Client: The target is a DUF2623 domain-containing protein from Burkholderia: MATKSQKPQSALDAGYEAGMQADVEPSDYDMSFFEPDYRLGFVVGHSTAESIRRASPMAAAVMAADLGPRYNVPLDVLLEQLELPDDLCGIVEEAYEPGDPDDDESEEDDLA

The starting minibinder is: QSKEEEHIIFYMKLAIRAVKFSGKLKEPVEIAIKDFREFIKNNGASEEMEELLEELEELVAAQ

Predicted starting complex, target first:
Amino acid sequence: MATKSQKPQSALDAGYEAGMQADVEPSDYDMSFFEPDYRLGFVVGHSTAESIRRASPMAAAVMAADLGPRYNVPLDVLLEQLELPDDLCGIVEEAYEPGDPDDDESEEDDLA
Amino acid sequence: QSKEEEHIIFYMKLAIRAVKFSGKLKEPVEIAIKDFREFIKNNGASEEMEELLEELEELVAAQ
């Protein structure tokens, strides 16, 4: 296999690299024009870099909880890519649920 | 203590990813390695933690 790759960089890898190197987070609007895998990679990469800069595994979960919903990154793939410990997964999961529907009128027949 | 171990294992795995994808995070990762070593010295290490640290150090040295 040649090390000089002929294969274009995947959107996921491109997002990872961009997220790890980014000093500023793109606006939600700007990210909406990127492919889903790019947005996933960006969130994971940026969360990883933040954790390393802060020396805090918690910081990865907090960053992912902020950016994941804002960049429309599916929860299940985000958690799969980050491999968060179970107690930290809850931080991200809670961000994907609306706060509290004070007297909510939720649809009982939710979708699968 | 086992929760702290789970968190530091996760953190070590993140550091490995960071080094593979971004040379600009190399210096923070080297600081993280120092912290990993101190944790191990003070608390002991699982086999998994020792393997992860060795891999991380090899990746950093290859950079």

Consultant: All structures and binding effects here are computed estimates that only experiments could confirm.

Client: What does P28Y do? In the binder's second helix, P28 only grazes target I52.

Consultant: The calculation favors it. Y28 rests against target I52 and R53, probably because its ring reaches surface that proline cannot. This variant becomes the parent sequence.

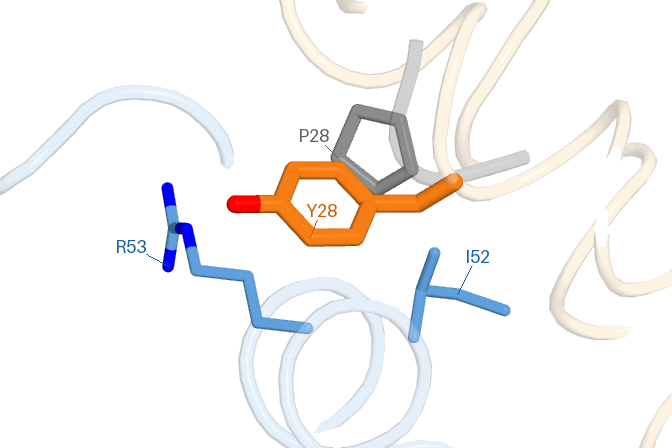
P28Y beside target I52 and R53, with the old side chain gray, the new one orange and target residues blue. The close-ups each come from a single predicted structure, whose polar contacts are dashed; some don't hold up in repeat predictions, and the text doesn't count them.

Client: And Y28W, replacing the tyrosine that meets target I52 and R53?

Consultant: It is disfavored, so Y28 stays. Tryptophan touches the same residues, which suggests that its extra bulk adds nothing useful.

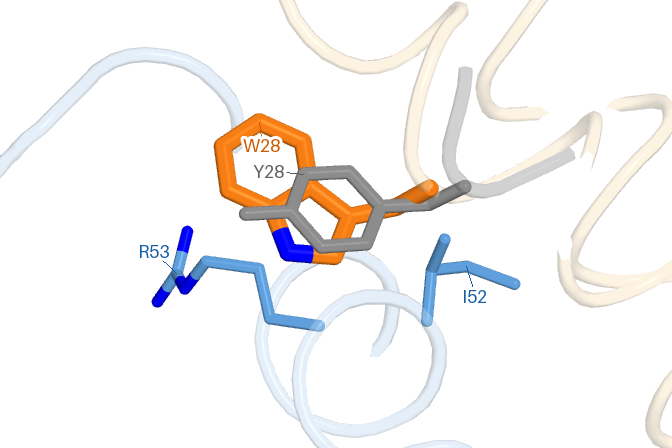
Y28W with target I52 and R53.

Client: In the first helix, binder Y11 lies against target I52, A55 and P57. What about Y11F?

Consultant: This replacement is favored and carried forward. F11 keeps those contacts and adds target S51, while binder R17 gains target Y16 and binder L25 gains target I52. The largely nonpolar patch probably suits a ring with no hydroxyl to bury.

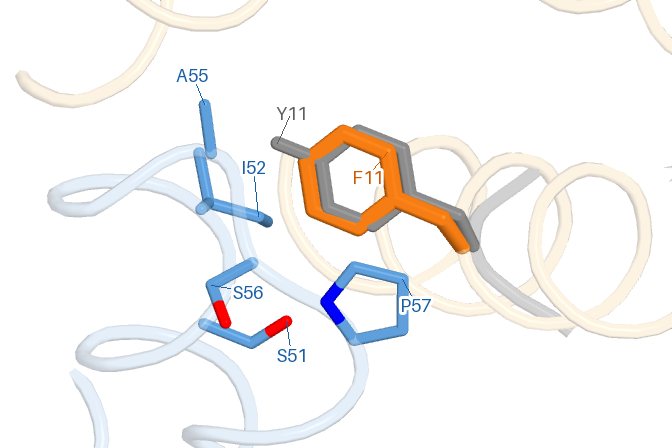
Y11F with target S51, I52, A55, S56 and P57.

Client: Suppose K3E comes with Y28V. Binder K3 touches target D87, and Y28 covers target I52 and R53.

Consultant: The calculation strongly disfavors the pair, and the parent sequence stands. E3 puts a negative charge near acidic D87, V28 keeps I52 but loses R53, and the contacts just gained by binder R17 and L25 disappear. Repulsion and lost packing could both contribute.

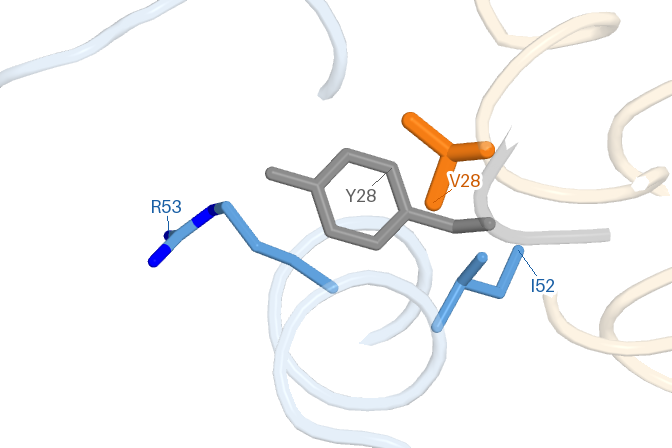
Y28V with target I52 and R53.

Client: How does A18G fare, given that binder A18 sits against target M20?

Consultant: It is heavily disfavored and dropped. G18 only brushes target Y16, binder R17 and F21 lose their hold on Y16, and F11 loses target A55. Glycine removes a packing methyl group and may loosen the helix.

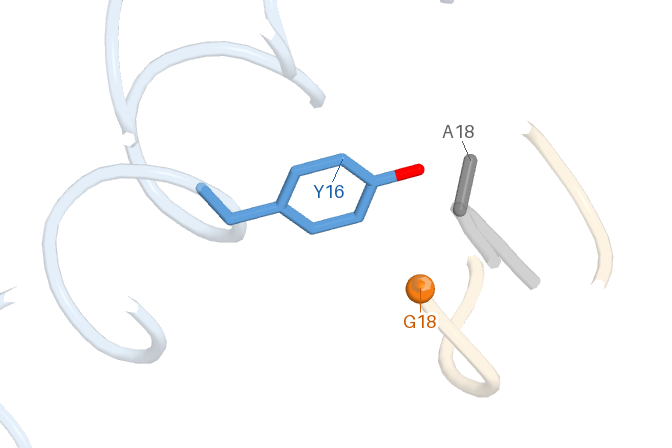
A18G near target Y16, with the old binder laid onto the new pose.

Client: What about K3R with L25F? Binder K3 meets target D87, and L25, in the loop, meets target M20, A49 and I52.

Consultant: Together they are favored, and both enter the parent sequence. R3 stays against D87, while F25 keeps leucine's partners and adds target R53. The ring plausibly covers the patch better, though neither replacement can be credited separately.

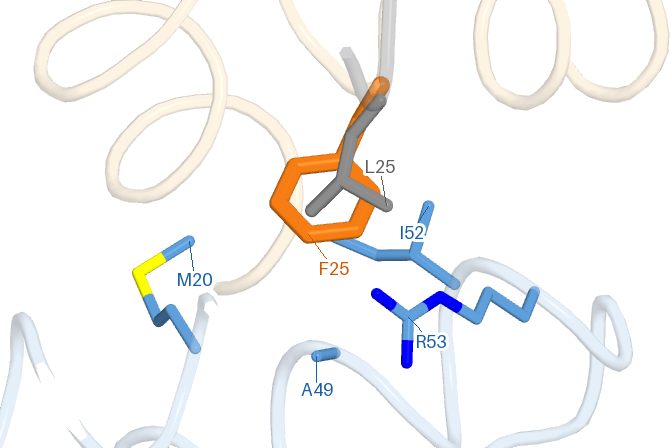
L25F with target M20, A49, I52 and R53.

Client: Binder R17 leans on target Y16. What happens with R17Y?

Consultant: The calculation disfavors it, so arginine remains. Y17 finds no lasting partner on the target, perhaps because a rigid ring fits this spot poorly.

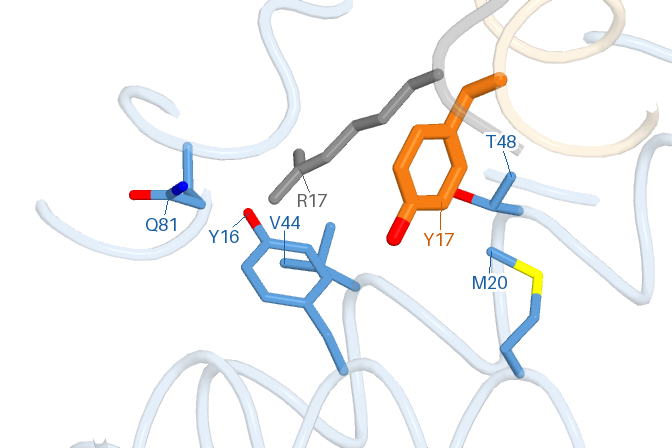
R17Y with target Y16, M20, V44, T48 and Q81.

Client: And F25D, where the binder's ring spans target M20, A49, I52 and R53?

Consultant: That is strongly disfavored, and F25 stays. Aspartate loses those contacts and just skims target Q21. A short, charged side chain is probably a poor cover for this mostly hydrophobic surface.

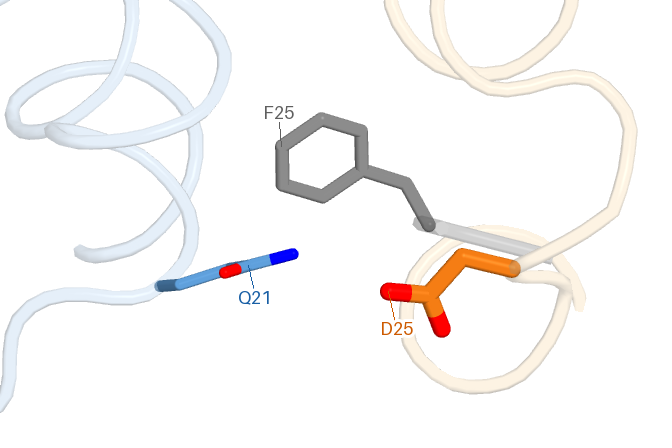
F25D near target Q21, with the old binder laid onto the new pose.

Client: Binder L14 rests on target T48. How does L14M compare?

Consultant: Methionine is disfavored and not kept. It also touches T48, so the contacts leave the difference unexplained.

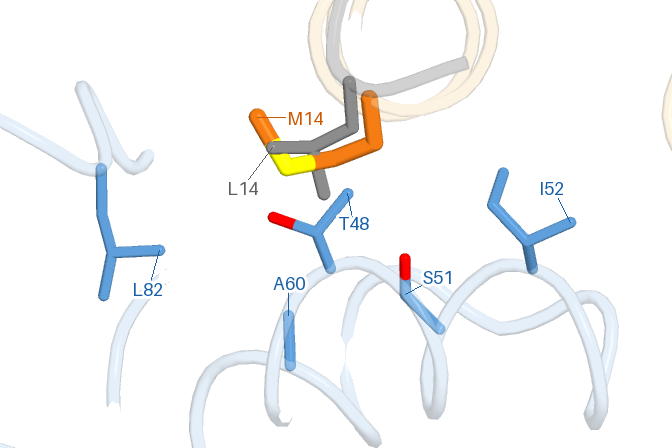
L14M with target T48, S51, I52, A60 and L82.

Client: What does F11W do at the binder's contact with target I52, A55 and P57?

Consultant: The calculation disfavors it by a wide margin, leaving F11 in place. W11 retains those partners, touches target S51 and hydrogen-bonds to it, including through its backbone. The added contacts don't explain the loss, though the larger ring may strain the fit.

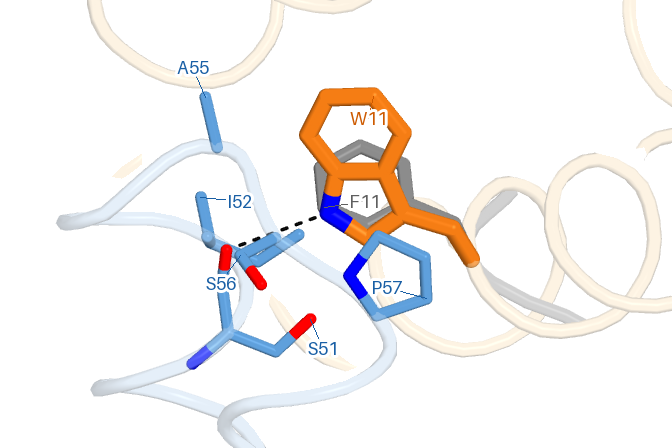
F11W with target S51, I52, A55, S56 and P57.

Client: Consider F10L with V29A. Binder F10 contacts target P57, A60, E83, L84 and P85, while V29 grazes target I52.

Consultant: This variant is disfavored and set aside. L10 holds only L84 and P85, and A29 has no stable contact. Binder A18 gains a backbone hydrogen bond to target Y16, and binder K24 and F25 engage target E17, but F25 leaves A49 and I52. Lost hydrophobic packing may outweigh the gains, with either replacement potentially responsible.

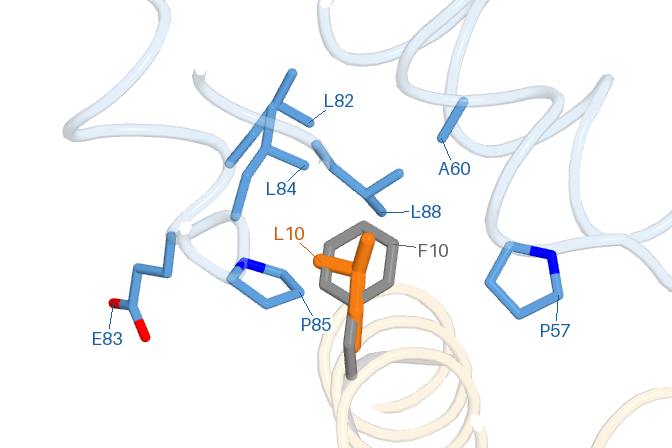
F10L with target P57, A60, L82, E83, L84, P85 and L88.

Client: What about F10T with F11M? Binder F10 lies among target P57, A60 and E83 through P85, and F11 meets I52, A55 and P57.

Consultant: The pair is strongly disfavored, so both rings stay. T10 touches only target P85, and M11 trades I52 for S51 and S56. Removing neighboring aromatics likely leaves the site underfilled, though their shares are unknown.

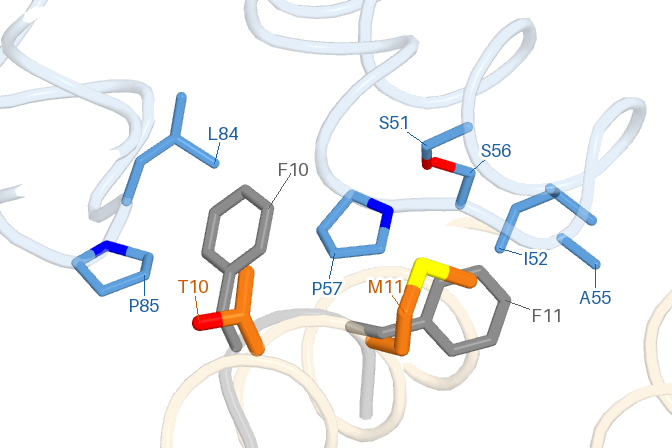
F10T and F11M with target S51, I52, A55, S56, P57, L84 and P85.

Client: And R17V, replacing the binder arginine against target Y16?

Consultant: The calculation is essentially indifferent, and the parent sequence keeps R17. Valine hardly reaches Y16, while binder F21 picks up target Q21. Arginine thus seems dispensable, although the tyrosine result shows that the choice of substitute matters.

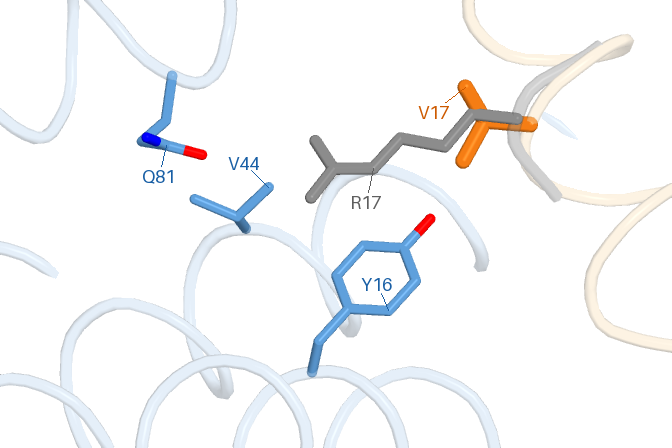
R17V with target Y16, V44 and Q81.

Client: How about F10Y, at the binder ring touching target P57, A60, E83, L84 and P85?

Consultant: It is disfavored, and F10 is retained. Tyrosine hydrogen-bonds to the backbone of target L82 but loses A60. Accommodating the hydroxyl may shift the ring from its better packing position.

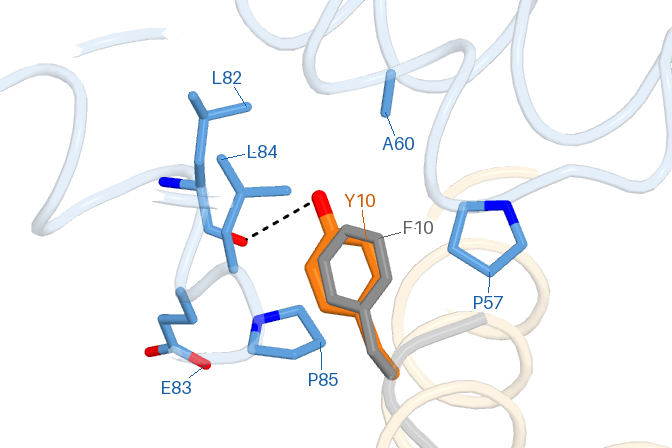
F10Y with target P57, A60, L82, E83, L84 and P85.

Client: Binder F21 lies against target Y16, E17 and M20. What does F21V do?

Consultant: The calculation favors valine, which joins the parent sequence. V21 keeps the same partners, while binder A18 gains packing against target M20 and a backbone hydrogen bond to Y16. The smaller side chain may let the helix settle closer.

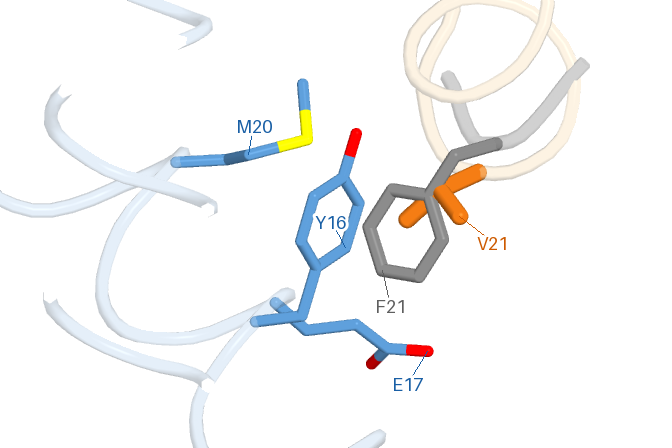
F21V with target Y16, E17 and M20.

Client: In the binder's loop, S22 hydrogen-bonds to target Q21, and K24 sits near the similarly charged target R53. What about S22R with K24E?

Consultant: The combination is disfavored and not adopted. R22 lies against target M20 and Q21 without that hydrogen bond, and E24 has no consistent partner. Any relief from repulsion apparently fails to offset the cost.

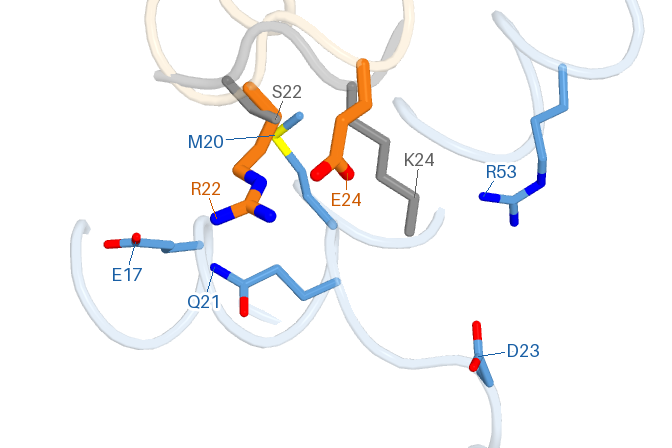
S22R and K24E with target E17, M20, Q21, D23 and R53.

Client: And S22R alone, replacing the serine bonded to target Q21?

Consultant: It is strongly disfavored, so S22 stays. R22 scarcely touches Q21, and binder A18 loses its hydrogen bond to target Y16, although binder F11 gains target S51 and S56. A small polar residue seems to suit this loop, and K24E may have softened the penalty in the pair.

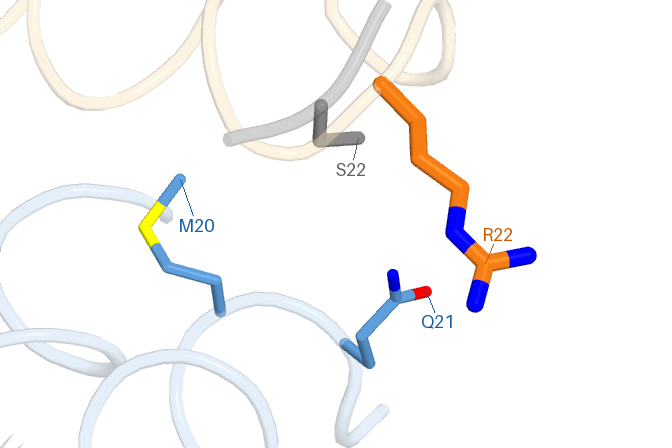
S22R with target M20 and Q21.

Client: What of E5S with H7N? Binder E5 has no regular target contact, while H7 touches target P57, P85, D87 and L88 and hydrogen-bonds to D87.

Consultant: The calculation weighs heavily against this pair, and neither is kept. S5 still has no partner, N7 retains only P57, and binder A18 loses its bond to target Y16. Losing histidine's contacts is the likelier cause, but an effect of E5S cannot be excluded.

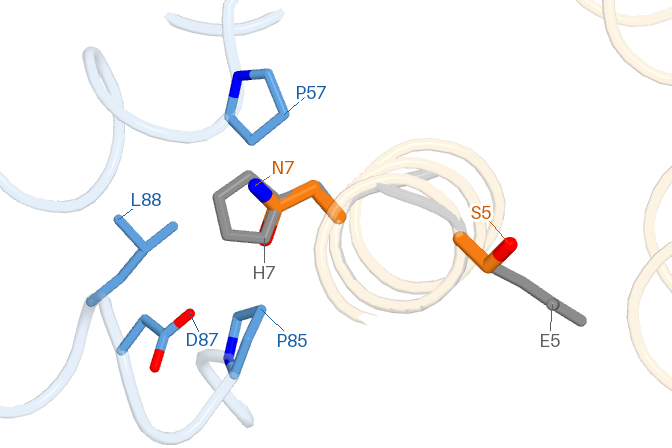
E5S and H7N with target P57, P85, D87 and L88.

Client: Which design is best overall?

Consultant: The one carrying K3R, Y11F, F21V, L25F and P28Y is strongly favored over the start, with a confidently predicted interface: QSREEEHIIFFMKLAIRAVKVSGKFKEYVEIAIKDFREFIKNNGASEEMEELLEELEELVAAQ

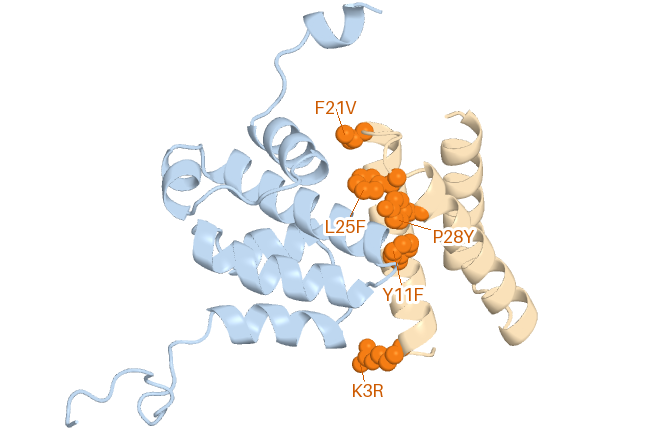
The final complex, with the target pale blue, the binder pale orange and side chains that differ from the start as orange spheres.

Client: So what does this target want from a binder?

Consultant: The predictions favor aromatic side chains of the right size over its hydrophobic patches. That means binder F10 against target P57, A60 and E83 through P85, and F11 against I52, A55 and P57. Binder F25 covers target M20, A49, I52 and R53, with Y28 alongside on I52 and R53. Leucine is preferred to methionine against target T48, and compact A18 and V21 suit the surface around target Y16 and M20.

Among polar contacts, they favor keeping binder S22 bonded to target Q21. They probably also favor H7 and a positive residue at binder position 3, where R3 forms a salt bridge with target D87, though both positions changed only in pairs.

The predictions weigh against tryptophan at binder positions 11 and 28, tyrosine at 10, 11 and 17, glycine at 18, arginine at 22 and aspartate at 25. An extra hydrogen bond at 10 or 11 is not enough to beat phenylalanine's fit.